Scientist: A loop tyrosine stands out among the many arginines at this site on a glycerol dehydrogenase or related enzyme from Rubellimicrobium thermophilum.

The target sequence, possibly a single domain, is MEAHRSSRPASGADHQIAHLWEMDDLHHNGERVSHGACVAVGAMAALRMFDWLLARDLTALDPARRAAEAPTLAAKEAEIRARFGPGEIAERAIEETRAKHVEGAALQARLTRLRDIWPDLSARLRARLWPAERMANHLARAGAPVEAADIGVDPAYLHRTILKARFLRSRYTVLDLLDEVGLLDHAALAALPQTLQSKVGT

The starting nanobody is QVQLQESGGGLVQAGGSLRLSCAASGSTSYAVLLTWYRQAPGKQREWVATMADTGATNYASSVEGRFTLSRDNAKNTVYLQMNSLKPEDTAVYYCNLQGIIDEYWGQGTQVTVSS

Computed backbone of the complex, before any changes:
Amino acid sequence: MEAHRSSRPASGADHQIAHLWEMDDLHHNGERVSHGACVAVGAMAALRMFDWLLARDLTALDPARRAAEAPTLAAKEAEIRARFGPGEIAERAIEETRAKHVEGAALQARLTRLRDIWPDLSARLRARLWPAERMANHLARAGAPVEAADIGVDPAYLHRTILKARFLRSRYTVLDLLDEVGLLDHAALAALPQTLQSKVGT
Amino acid sequence: QVQLQESGGGLVQAGGSLRLSCAASGSTSYAVLLTWYRQAPGKQREWVATMADTGATNYASSVEGRFTLSRDNAKNTVYLQMNSLKPEDTAVYYCNLQGIIDEYWGQGTQVTVSS
Repeated sequence: MEAHRSSRPASGADHQIAHLWEMDDLHHNGERVSHGACVAVGAMAALRMFDWLLARDLTALDPARRAAEAPTLAAKEAEIRARFGPGEIAERAIEETRAKHVEGAALQARLTRLRDIWPDLSARLRARLWPAERMANHLARAGAPVEAADIGVDPAYLHRTILKARFLRSRYTVLDLLDEVGLLDHAALAALPQTLQSKVGT
Repeated sequence: QVQLQESGGGLVQAGGSLRLSCAASGSTSYAVLLTWYRQAPGKQREWVATMADTGATNYASSVEGRFTLSRDNAKNTVYLQMNSLKPEDTAVYYCNLQGIIDEYWGQGTQVTVSS
């Protein structure tokens, strides 16, 4: 059972990202990267995406246009098979994704509601989440990894991992929100190491 | 600040039916999904069925056609009607409510399907 305390930093997205690295049997400097290290770096990525998201004005969404452009379940299934390769892992990811997938009129309704509640929701997120900088300081004081490079994950690998991670579990996270509003690719750039973020986030 | 209470579990013969309830107390304004999961002894928790905030429903392939979600918004309650039950459906069933950052779990209700 997962904890539901409001102080959990990334609310499941960190574990989705970490799980992909664990499935890849990630090693760094000849050693398998621990679960805790993967989750720490996953949390940093997720919180940077939250920081970026909270700087957006989602009251400017066009729900009808976005719903018309968003992928169908069939298109998501094809993407899953392309990213994971055909096989049992892809088929599990498809079932997990089907559990949370919405499209068409249902997606338009969700995005209309999101647009309407965004001021209140964003205030709640700011009150509940740590800024990424606070988490970085916390991890550094604990001697934990902070950046993807600390566990041997380069920016391209981190980016690919973020794009795959939303397919792994039926748990709805910030990755699904970002995907539904059409901003996941942009937000994934915000999760890159601090030096790259400053070059990209002009 | 959300509490979930499952009810309706019990012992039933194969081929029988049960209706599980998940009643939510507290504010669910930011909820996106209400999901039923189940866990049999020695197995990983598995997804069963989901109702989105929009009312859209999705079912795991193992239960599709046999299980049906419905809701009563006035009571803040989602129901899982389970028909044509099989011994393989024996598990603790958990209600789960998800938002972007919040996740809440009920304590679970036992469903036992005997042959």

Where does that tyrosine fit in?

Colleague: It is the target's Tyr172, touched by the nanobody's CDR1 and CDR3 loops. Numbering runs sequentially along each chain, without an antibody scheme. All structures and binding effects here are computed predictions, not experimental findings. Each trial is compared with the baseline, the best design so far.

Scientist: What does D102S do in CDR3?

Colleague: Predicted binding is much weaker. The binder's Asp102 forms salt bridges with target Arg124 and Arg128, which neutral serine cannot make. The variant has no reliable pose, so blaming the lost charge is only a guess.

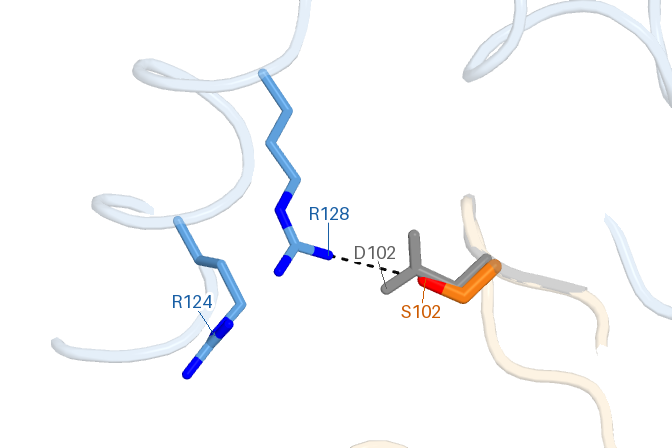
D102S is shown with target Arg124 and Arg128, with the old side chain gray, the new one orange and target residues blue. These views use one predicted model apiece and draw its polar contacts as dashes; the text counts only contacts that most of the models share.

Scientist: And A31P+L33P in CDR1?

Colleague: Predicted binding is about unchanged, so the baseline stays. Binder Ala31's backbone hydrogen bond to target Arg113 gives way to proline packing against Arg110 and Tyr172. Binder Leu33 rests on target Lys100 and Tyr172, whereas Pro33 makes no lasting contact. Nearby, binder Val32 loses contacts and Tyr30 shifts toward target Arg110 and Leu114, so gains may offset losses.

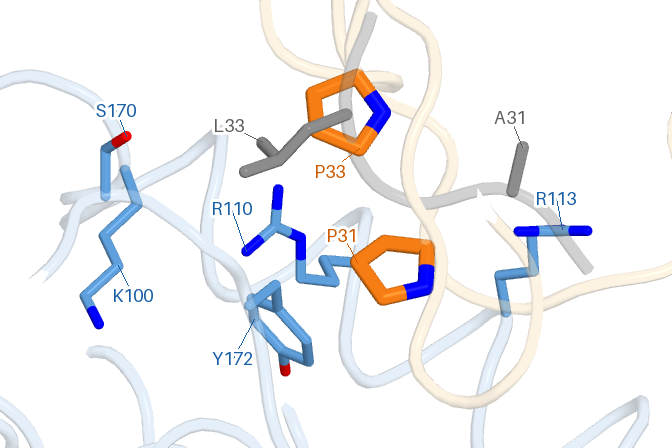
A31P+L33P is shown with target Lys100, Arg110, Arg113 and Tyr172.

Scientist: How about N58W in CDR2?

Colleague: That variant is far less likely to bind, by the model. Binder Asn58 hydrogen bonds to the backbone of target Arg98 and His101. Tryptophan may be too bulky for that spot, though no dependable pose emerges to confirm it.

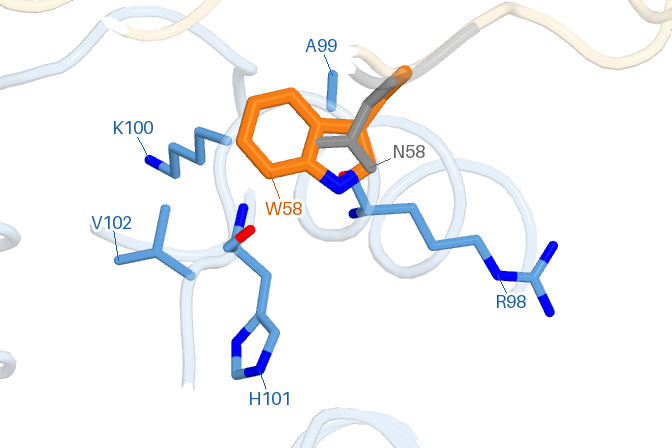
N58W is shown with target residues Arg98 through Val102.

Scientist: What comes of S29Q+T50Y, in CDR1 and CDR2?

Colleague: The pair underperforms badly in silico. Binder Gln29 keeps serine's backbone bond to target Arg113. Binder Thr50 packs against target Ala99 and bonds to its backbone, while Tyr50 lies against Ala99 and Lys100 and bonds to the His101 backbone instead. CDR1 loses other contacts with target Ile117 and Arg113. The larger ring might displace the nanobody, but neither replacement is tested alone.

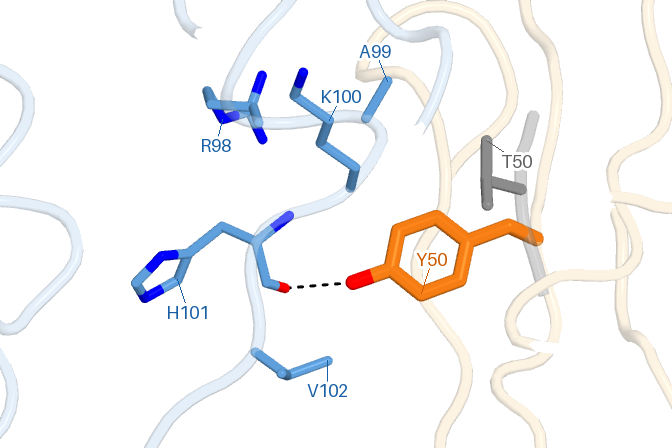
T50Y is shown with target residues Arg98 through Val102.

Scientist: What about Y30L+N58R, again in CDR1 and CDR2?

Colleague: Together they are predicted to weaken binding. Binder Tyr30 spans target Ile117, Leu121 and Arg124, but leucine reaches only Leu121. Binder Arg58 keeps the bond to target His101, loses the one to Arg98, and brings positive charge beside that arginine. The bridge from binder Asp102 to target Arg124 also disappears. Either replacement could be responsible.

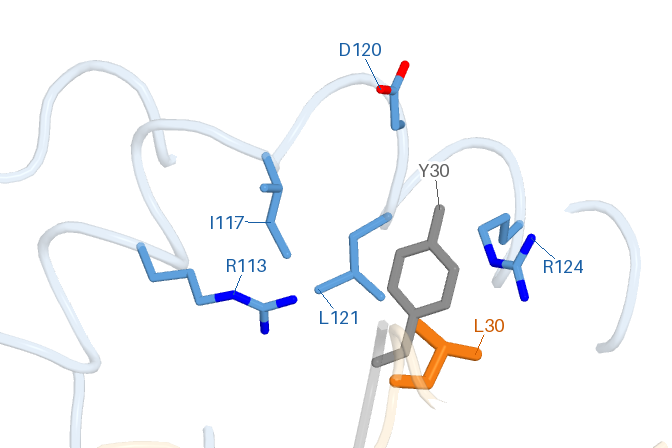
Y30L is shown with target Ile117, Leu121 and Arg124.

Scientist: And Y59F, just along CDR2?

Colleague: Predicted binding is stronger, and this becomes the baseline. Binder residue 59 hydrogen bonds to target Arg98 through its backbone both before and after. The contacts do not explain why removing the hydroxyl helps.

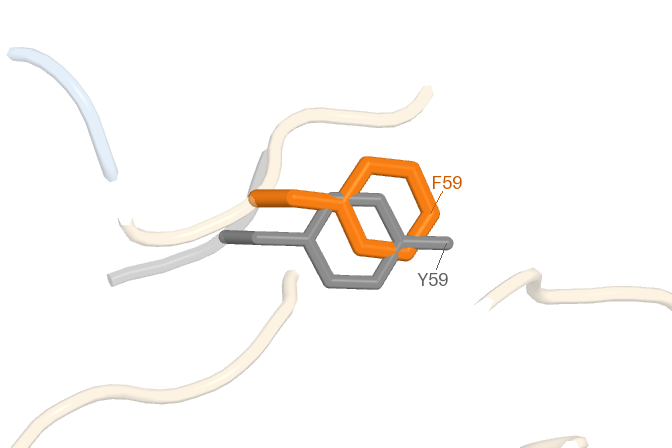
Y59F is shown, with no target residue near enough to draw.

Scientist: What happens with S29K+I101L, in CDR1 and CDR3?

Colleague: The pair outperforms the baseline in silico, and both replacements carry forward. Binder Lys29 trades serine's backbone bond to target Arg113 for a salt bridge with Asp120, an acid amid the arginines. Binder Ile101 touches target Pro9, Phe50, Leu125 and Arg128, whereas leucine settles against Leu121, Arg124 and Leu125. Charge pairing and a better hydrophobic fit are both plausible causes, and the trial cannot separate them.

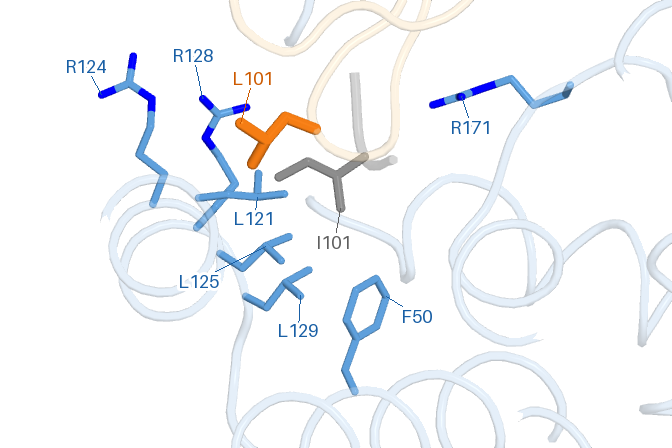
I101L is shown with target Phe50, Leu121, Arg124, Leu125 and Arg128.

Scientist: How does D102T fare in CDR3?

Colleague: It is predicted to weaken binding sharply. In this baseline, binder Asp102 pairs with target Arg128, which threonine only grazes. As with serine, a small hydroxyl side chain seems a poor substitute here.

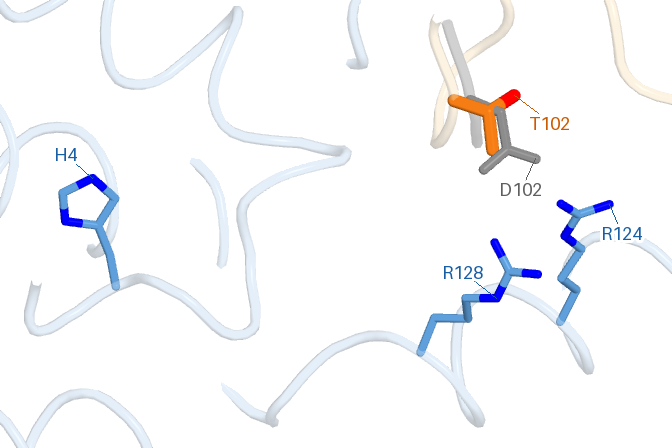
D102T is shown with target His4, Arg124 and Arg128.

Scientist: And Y30Q in CDR1?

Colleague: By the model, it is much less likely to bind. Binder Tyr30 lies across target Ile117, Leu121 and Arg124. Flexible, neutral glutamine may offer too little in place of that ring, but the variant's pose is too uncertain to tell.

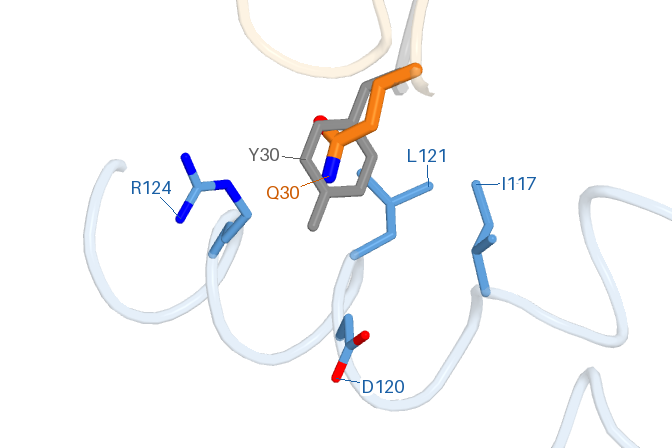
Y30Q is shown laid onto the earlier design's pose, with target Ile117, Asp120, Leu121 and Arg124.

Scientist: What of V32Y+T54D, in CDR1 and CDR2?

Colleague: Predicted binding is far weaker. Binder Tyr32 keeps valine's contacts with target Arg110 and Tyr172. Binder Thr54 touches target Ala106, Ala109 and Arg110, but aspartate retains only Ala106. Binder Asp53 gains a bridge to target Arg113, while binder Gln98 loses a hydrogen bond to target Arg171. A charge beside the alanines may be costly, or the ring may crowd the interface.

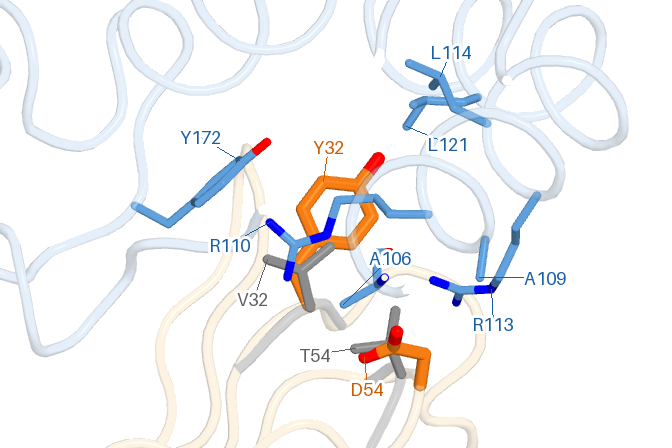
V32Y+T54D is shown with target Ala106, Ala109, Arg110 and Tyr172.

Scientist: What does T54V do at that CDR2 position?

Colleague: It is more likely to bind, by the model, and joins the baseline. Valine keeps threonine's contacts with target Ala106, Ala109 and Arg110, and binder Asp53 gains a salt bridge to target Arg113. Swapping a hydroxyl for a methyl preserves the shape and probably suits the nonpolar alanine surface. The bridge alone seems insufficient, since it also appears with V32Y+T54D.

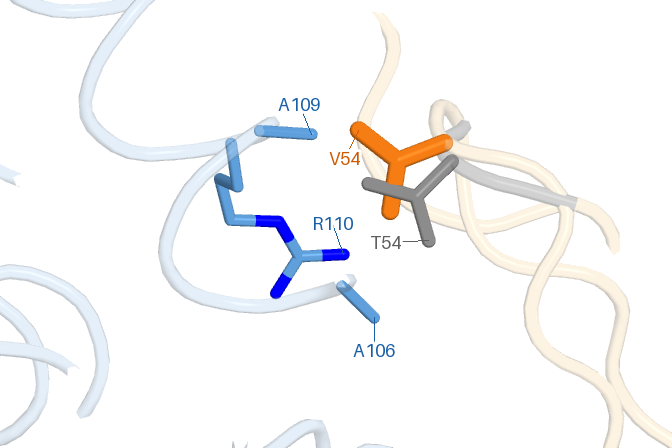
T54V is shown with target Ala106, Ala109 and Arg110.

Scientist: And G99T in CDR3?

Colleague: It performs about level in silico and is not kept. Binder Thr99 preserves glycine's backbone hydrogen bond to target Arg171, though binder Leu101 slips off target Arg124. The added side chain appears tolerated but finds no partner.

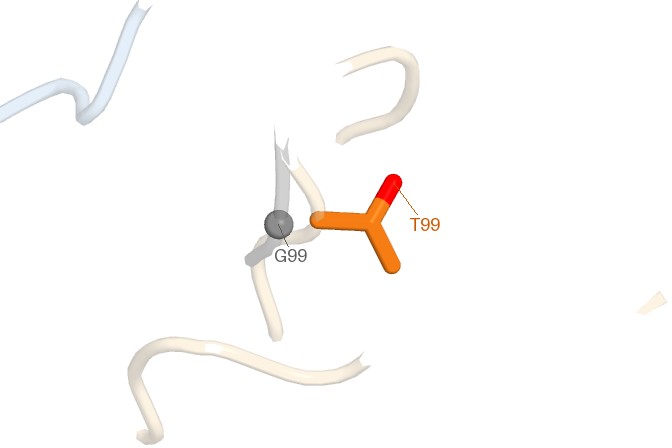
G99T is shown, with no target residue within drawing range.

Scientist: How about D102L in the same loop?

Colleague: Predicted binding hardly changes, and aspartate stays. Binder Leu102 gives up the bridges to target Arg124 and Arg128 and finds no stable contact. Meanwhile, binder Tyr30 gains hydrogen bonds to target Asp120 and Arg124, and binder Ile100 meets target Leu121, although other CDR3 contacts lapse. Those gains may compensate. Lost charge alone therefore cannot explain the serine and threonine results, which also come from earlier baselines.

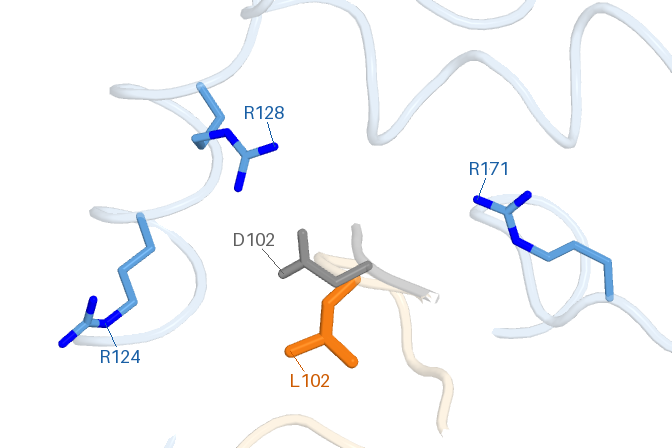
D102L is shown with target Arg124, Arg128 and Arg171.

Scientist: What about Y30D in CDR1?

Colleague: It is about as likely to bind, by the model, so tyrosine remains. Binder Asp30 replaces packing against target Leu121 and Arg124 with a salt bridge to Arg124. However, binder Asp102 loses its bridge to that arginine, Asp53 loses its own to target Arg113, and binder Lys29 now sits near the like-charged Arg124. A charge pair can apparently stand in for the ring, an option glutamine lacks.

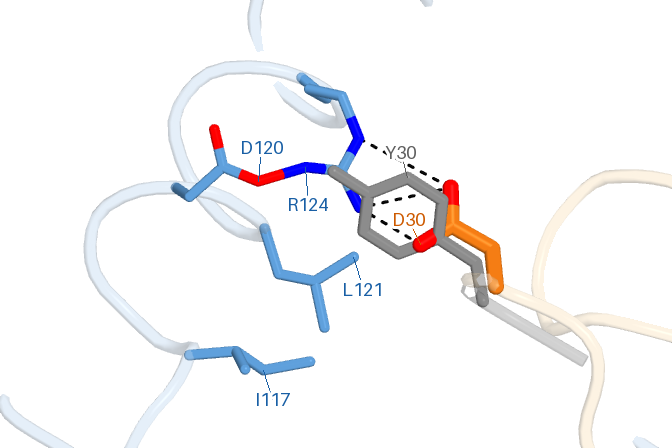
Y30D is shown with target Ile117, Asp120, Leu121 and Arg124.

Scientist: And T50G in CDR2?

Colleague: Predicted binding stays roughly the same, leaving the baseline in place. Glycine drops binder Thr50's packing and hydrogen bond with target Ala99. Binder Trp47 gains a bond to the backbone of target Glu95, and Tyr30 bonds to target Asp120 and Arg124, while some CDR3 contacts fade. Threonine's own contacts thus look dispensable.

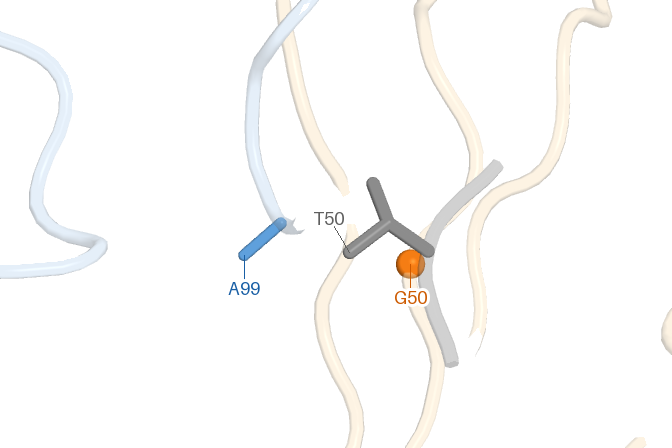
T50G is shown with target Ala99.

Scientist: Which design comes out best overall?

Colleague: The one with S29K+T54V+Y59F+I101L. Its predicted binding is much stronger than that of the starting nanobody, and its modelled interface is confident.

Its sequence is QVQLQESGGGLVQAGGSLRLSCAASGSTKYAVLLTWYRQAPGKQREWVATMADVGATNFASSVEGRFTLSRDNAKNTVYLQMNSLKPEDTAVYYCNLQGILDEYWGQGTQVTVSS

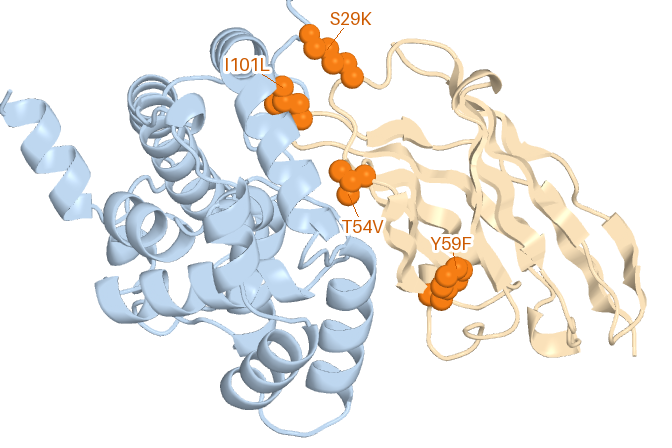
The final complex is shown with the target pale blue, the binder pale orange and side chains that differ from the start as orange spheres.

Scientist: So what does this target want from a binder?

Colleague: The predictions favor nonpolar side chains on its hydrophobic patches and acids facing its arginines. Binder Ile100 covers target Phe50, Val174 and Leu177, Leu101 meets Leu125 and Leu129, and Val32 and Leu33 rest against Tyr172. Binder Asp53 pairs with target Arg110 and Arg113, Glu64 with Arg98, Asp102 with Arg124 and Arg128, and Glu103 with Arg171. Several of these roles rest on the modelled structure alone.

The clearest single gains in the binder come from valine at 54, against the target's alanines, and phenylalanine at 59. Lys29, facing target Asp120, and Leu101 are favored as a pair. Binder position 30 accepts a ring that packs on target Arg124 or an acid that pairs with it, and 58 is best left as asparagine, bonding to the target's backbone.

The predictions argue against serine or threonine at binder position 102, although leucine is tolerated, and against glutamine at 30 and tryptophan at 58. They also disfavor S29Q+T50Y, Y30L+N58R and V32Y+T54D, without singling out either member of any pair.